Side-Chain Choices in a Minibinder Against a Bacterial Cyclase

The target was a bacterial cyclase, or possibly one domain of it, with this sequence: MPVFDYSFTVAAPLAAVRDFHRDTTALRRLTPPPTIVQIHSVEPLAEGSVSRFTLWVGPLPLRWKAVHRNVSDRGFTDVQAEGPARRWEHTHTFVPLGPDLTEIREHIEYEHKPGVWGVVTRLLFSWPNLRFMFAYRAWATRRGLRRPAGT

Its binding site ran along a helical surface bearing F132, A135, Y136 and W139. Arginines R142, R143 and R146 lay at one end, and loops containing P33, P34 and P59 lay alongside.

The starting binder was a helical protein of 84 residues: DAIMKELKKLMKQQLQWYVDRGREDVEDGEDISELREVFNLFIESQKLIQKLYLEMIGEEFDEEEFKRLTAKYEKAFDELEALQ

Structure prediction before any mutation:
Amino acid sequence: MPVFDYSFTVAAPLAAVRDFHRDTTALRRLTPPPTIVQIHSVEPLAEGSVSRFTLWVGPLPLRWKAVHRNVSDRGFTDVQAEGPARRWEHTHTFVPLGPDLTEIREHIEYEHKPGVWGVVTRLLFSWPNLRFMFAYRAWATRRGLRRPAGT
Amino acid sequence: DAIMKELKKLMKQQLQWYVDRGREDVEDGEDISELREVFNLFIESQKLIQKLYLEMIGEEFDEEEFKRLTAKYEKAFDELEALQ
Repeated sequence: MPVFDYSFTVAAPLAAVRDFHRDTTALRRLTPPPTIVQIHSVEPLAEGSVSRFTLWVGPLPLRWKAVHRNVSDRGFTDVQAEGPARRWEHTHTFVPLGPDLTEIREHIEYEHKPGVWGVVTRLLFSWPNLRFMFAYRAWATRRGLRRPAGT
Repeated sequence: DAIMKELKKLMKQQLQWYVDRGREDVEDGEDISELREVFNLFIESQKLIQKLYLEMIGEEFDEEEFKRLTAKYEKAFDELEALQ
């Protein structure tokens, strides 16, 4: 079973990191273009809450249903209920290191489907692409928390 | 091949996007060194993805073409970094 781990620190308090990830625009902000996030519905984050969206990689739609588990101020897990992988579980952990310093840990456990979808996910979830995606996520998180919104 | 054509198109769109974001950050007085690292990782990821795809269909990866496709974006980013 493939596993991917990535961690980084951000100069922000735990509550800001928590709220950043609970914002309904977070998925769109943390997904590297040119992938387009089309949100169909998003329930407020809670145990068992559901998000439905489509990730567009060019003309290829990846329809996704995520169910949230283990929701707390310190993190949550996104479980793929419908989507391109056989299994996808993405755990976010927020570790306060100081009043204005938080470590964010990302842990993914995943499995590929056979056939065409397995080819797609082996390309998209290859180690180099995951490394890129989470480096982008770290940059976007720091950028978003570095500058309080003027709007 | 239609898939390779689409992969190259998406790669160029994304490279341009990073250059545009870097320009905005320079204009705002923000450091762009982390974004440059993300940009470099994207190029490395794209190279491996294209190599894997071509290997799957029995074709060879053209290293020189890849360098040509990415060169103008690397140069544009270098120029942004020089302004800092």

Each mutant was made from the current lead, the best design up to that point. All structures and changes in binding were computed, not measured in the laboratory.

With Y18F, in the binder's first helix, predicted binding rose. The tyrosine had rested against target Y136, whereas the phenylalanine lay against target F132. Removing the hydroxyl may have let the ring settle differently among these aromatic neighbors, at least in this version of the binder. The mutant became the current lead.

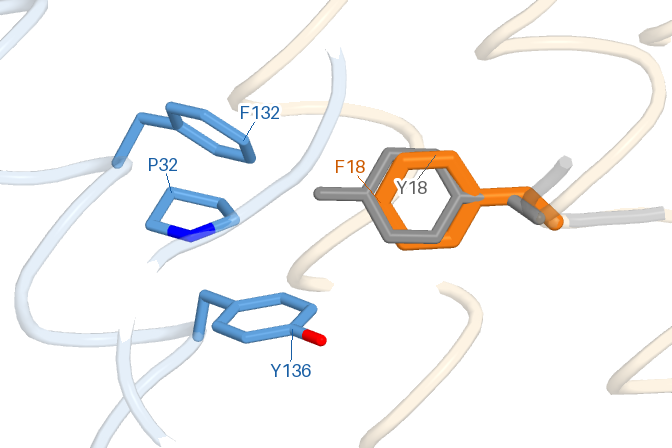
Binder mutation Y18F near target P32, F132 and Y136, with the old side chain in gray, the new one in orange and target residues in blue. Throughout, dashed lines are the polar contacts of just the one model drawn; some don't hold up in repeat predictions, and the text doesn't count them.

E34Y, in the second helix, yielded a far looser binder in the prediction and was set aside. The glutamate had lain against target W139 and formed a salt bridge with target R142. The tyrosine packed against the target's A138 and W139 and hydrogen-bonded to its Y6 and the backbone of A135. These new contacts apparently could not compensate for the lost charge pair.

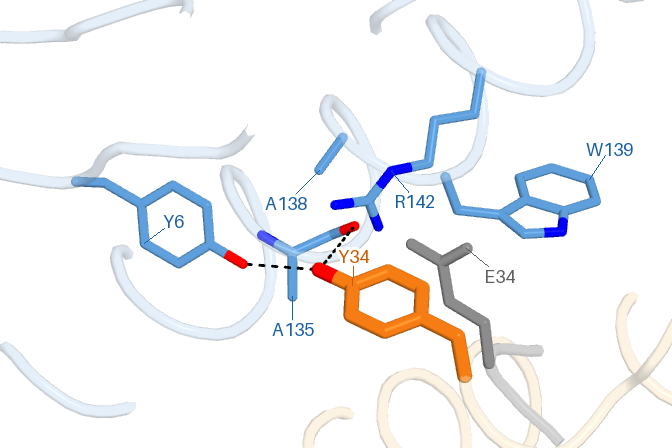
Binder mutation E34Y with target Y6, A135, A138, W139 and R142.

D28W, in the first helix, brought no real change in predicted binding and was not kept. The aspartate had no stable target contact in the current lead, and the tryptophan only grazed target R147. Binder F18 gained a contact with target Y136, and binder E30 a salt bridge with target R147, without evident benefit.

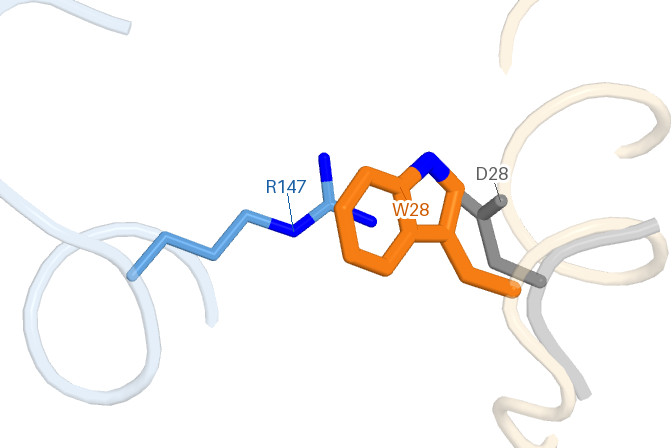
Binder mutation D28W beside target R147.

Mutant L41Y, modelled against the target, showed a gain in affinity. In the second helix, the leucine had touched target R131 and F132; the tyrosine kept both and also reached target A135. The larger, flatter side chain probably covered more of the target helix. This mutation joined Y18F in the current lead.

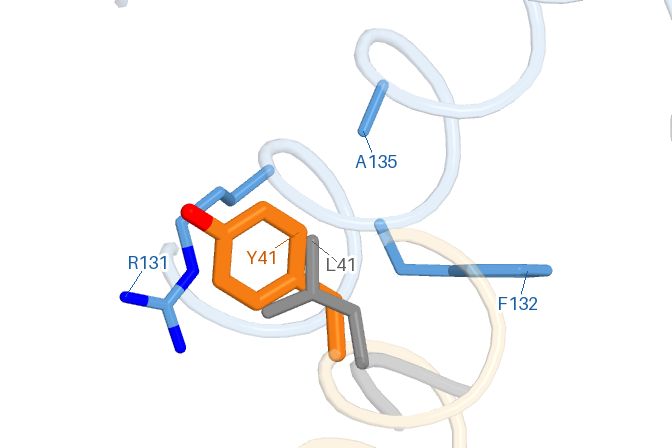
Binder mutation L41Y with target R131, F132 and A135.

In the model, S45A appeared to leave the binder no better or worse at binding the target. Both side chains sat against target P128 and N129 from the second helix, but only serine hydrogen-bonded to N129. That bond may have been worth little, as is common where water competes, although a new salt bridge from binder E30 to target R147 could have masked its loss. Serine was retained.

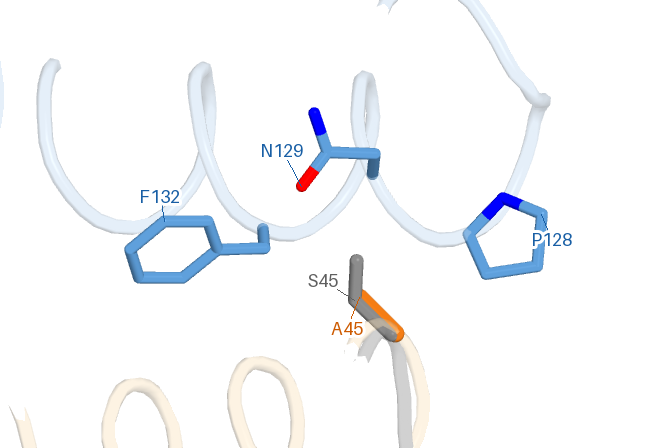
Binder mutation S45A with target P128, N129 and F132.

Given F42W, also in the second helix, predicted binding dropped sharply. Either ring contacted target F132, while elsewhere binder E6 lost its contact with target P59. The bulkier indole may have shifted the binder, but the contacts alone did not explain so large a loss. The current lead kept its phenylalanine.

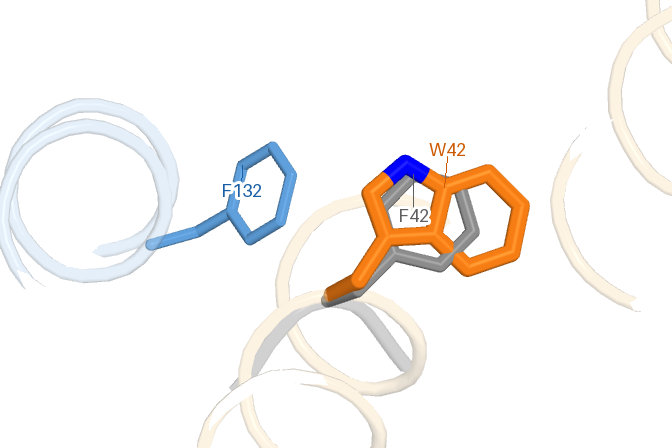
Binder mutation F42W beside target F132.

Q14G, applied to the first helix, yielded a binder predicted to be tighter. The glutamine had hydrogen-bonded to the backbone of target P33 and leaned on P34, whereas glycine scarcely reached either. Its neighbors gained instead: binder L10 met target P34, and binder F18 met target P33 and Y136, though binder S45 lost target P128. Removing the side chain probably let the helix settle closer to the proline loop, outweighing glycine's usual cost to helix stability. The current lead now carried Q14G, Y18F and L41Y.

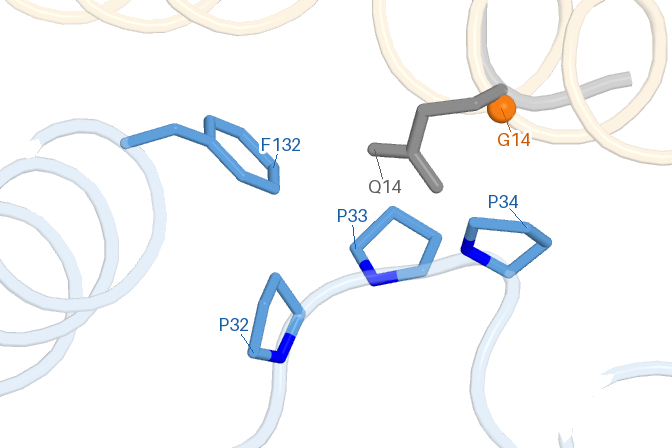
Binder mutation Q14G with target P32, P33, P34 and F132.

F18W made a worse binder by prediction and was dropped. The tryptophan preserved the phenylalanine's contacts with target P33, F132 and Y136 and added target P32. No lost contact accounted for the result, but the double ring may have fitted awkwardly in a space suited to a single one.

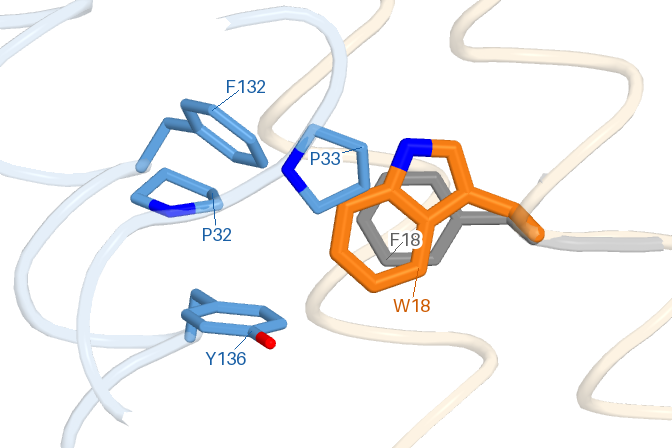
Binder mutation F18W with target P32, P33, F132 and Y136.

Mutant G14W showed a loss in computed affinity. Tryptophan pressed against target P33 and P34, which glycine had only brushed, but binder L10 lost target P34 and V57, and binder F42 also lost P34. As with glutamine, a sizeable side chain here seemed to make its own contacts at its neighbors' expense. Glycine stayed.

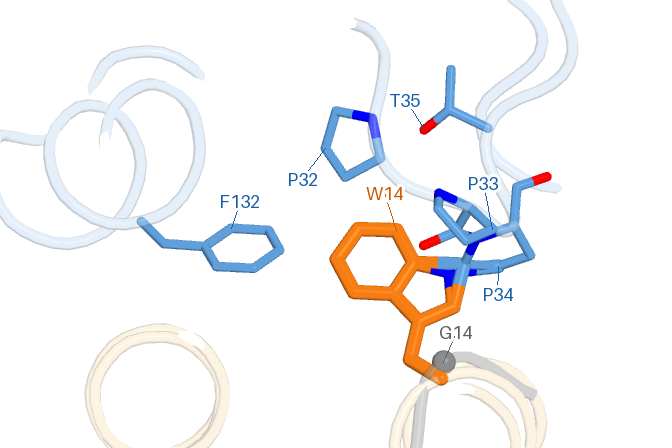
Binder mutation G14W with target P32, P33, P34, T35 and F132.

In the model, F42Y appeared to leave binding neither stronger nor weaker. Tyrosine met target P34 and F132 just as phenylalanine had, suggesting room for an added hydroxyl. Binder E30 lost its salt bridge with target R143 at no apparent net cost, and the current lead was unchanged.

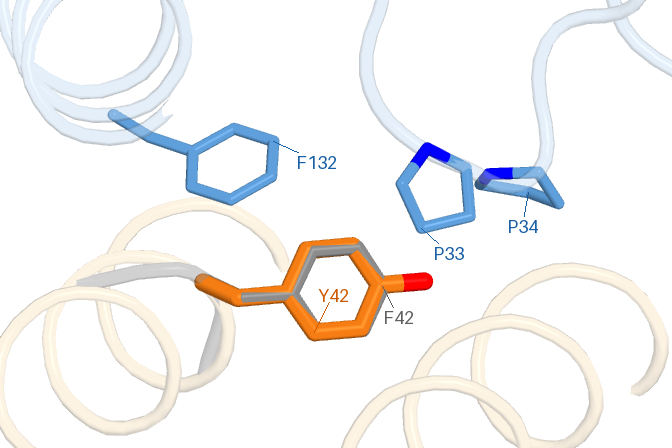
Binder mutation F42Y with target P33, P34 and F132.

With Y41F, predicted binding stayed level. Both rings covered target R131, F132 and A135, which suggested that tyrosine's earlier advantage over leucine came from the ring and owed little to the hydroxyl. Tyrosine remained in the current lead.

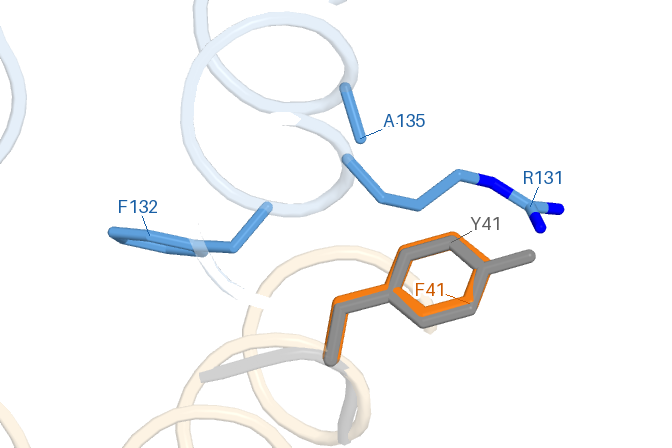
Binder mutation Y41F with target R131, F132 and A135.

The reversion F18Y yielded a binder computed to be about equivalent to the current lead, and it was not adopted. Tyrosine kept the contacts with target F132 and Y136 and exchanged packing against target P33 for a hydrogen bond to its backbone. Phenylalanine had been preferred in the starting binder, but with G14 and Y41 now present, the hydroxyl may have found a partner that offset the cost of burying it. A preference seen in one background need not hold in another.

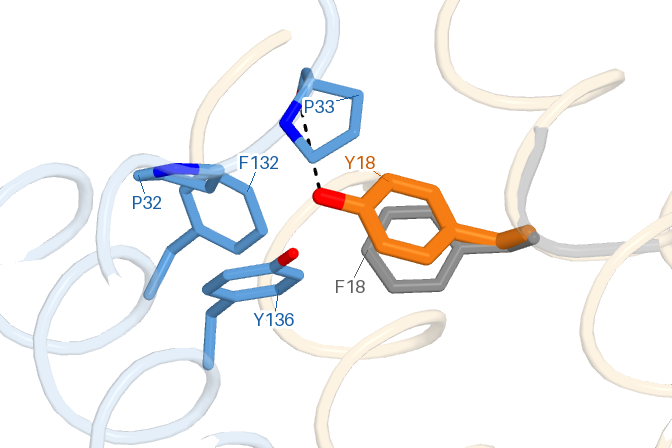
Binder mutation F18Y with target P32, P33, F132 and Y136.

V38Y, in the second helix, gave a far worse binder by prediction and was rejected. The valine had nestled among target F132, A135 and Y136, in the middle of the site. The mutant could not be placed reliably on the target, so its contacts were unknown. Most likely the tyrosine was too large for the space that valine filled.

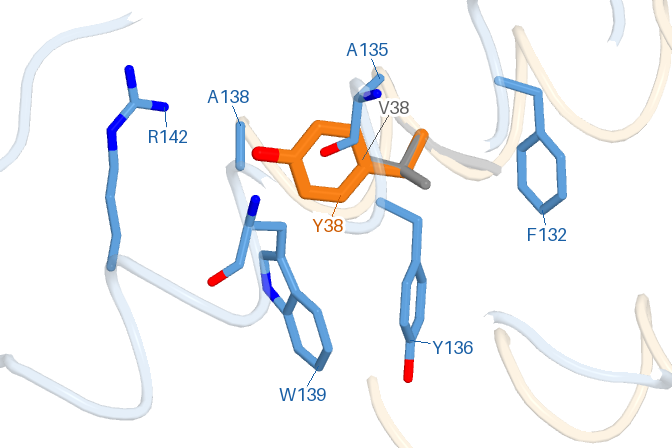
Binder mutation V38Y, laid onto the earlier design's pose, with target F132, A135, Y136, A138, W139 and R142.

Mutant I49F, modelled against the target, showed essentially no change in affinity. Farther along the second helix, isoleucine had only skimmed target L123 and N129, while phenylalanine lay against target L123 and L124. Extra nonpolar contact toward this edge of the site seemed to add little, and isoleucine was kept.

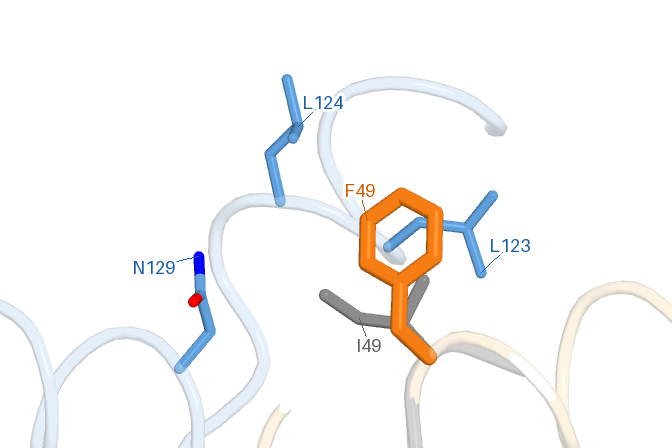
Binder mutation I49F with target L123, L124 and N129.

In the model, F42E appeared to leave the binder about as good at binding the target as before. Glutamate kept the contact with target F132 but lost target P34, which binder Q13 picked up. Binder F18 also lost target P33, and binder E30 its salt bridge with target R143. The contacts did not readily explain this tolerance, but it implied that position 42 needed no aromatic ring and that tryptophan's difficulty had been its bulk. The mutation was not carried forward.

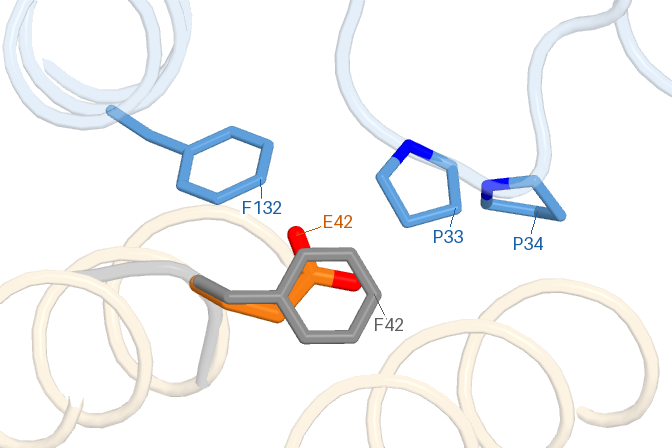
Binder mutation F42E with target P33, P34 and F132.

Given L69E, in the third helix, predicted binding held steady. Neither leucine nor glutamate made a lasting contact with the target, so the new charge was probably too remote to affect the interface. The current lead stood.

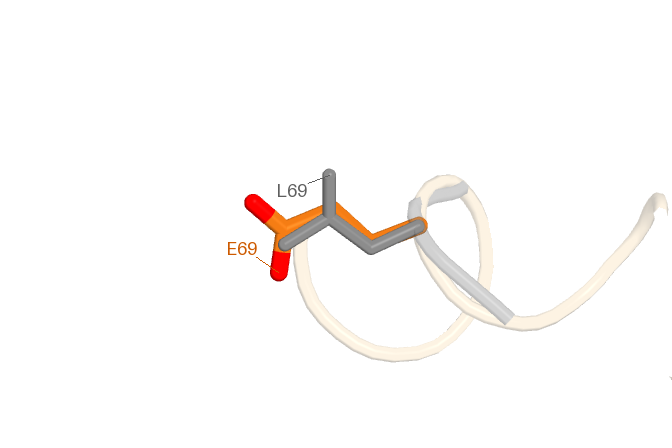
Binder mutation L69E, with no target residue close enough to be drawn.

The best design overall carried Q14G, Y18F and L41Y. Its interface was modelled with confidence, and it was predicted to bind far better than the starting binder. Its sequence was: DAIMKELKKLMKQGLQWFVDRGREDVEDGEDISELREVFNYFIESQKLIQKLYLEMIGEEFDEEEFKRLTAKYEKAFDELEALQ

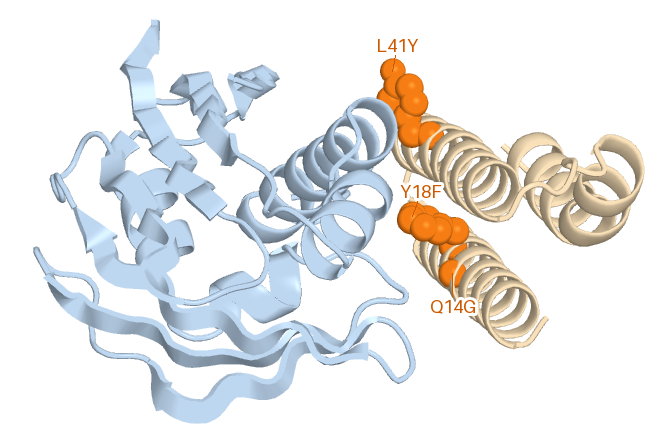
The whole final complex, with the target in pale blue, the binder in pale orange and the side chains that differ from the start as orange spheres.

Taken together, the predictions favored a closely fitted nonpolar face, formed by the binder's first two helices, over target F132, A135, Y136 and W139. They preferred compact valine at binder position 38, a single aromatic ring at each of positions 18 and 41, and glycine at position 14, opposite the target's proline loop. Binder position 42 accepted phenylalanine, tyrosine or glutamate. Binder L10, W17 and L35 contributed further packing, although no mutant tested them.

At the arginine-rich end, the predictions favored keeping binder E34 paired with target R142, while the untested binder residues D25 and E30 supplied further salt bridges. The mutations tried at binder positions 28, 45, 49 and 69 made little difference. The choices to avoid, by these predictions, were tyrosine in place of the acid at position 34 and excess bulk where the fit was close: tryptophan at 14, 18 or 42, and tyrosine at 38.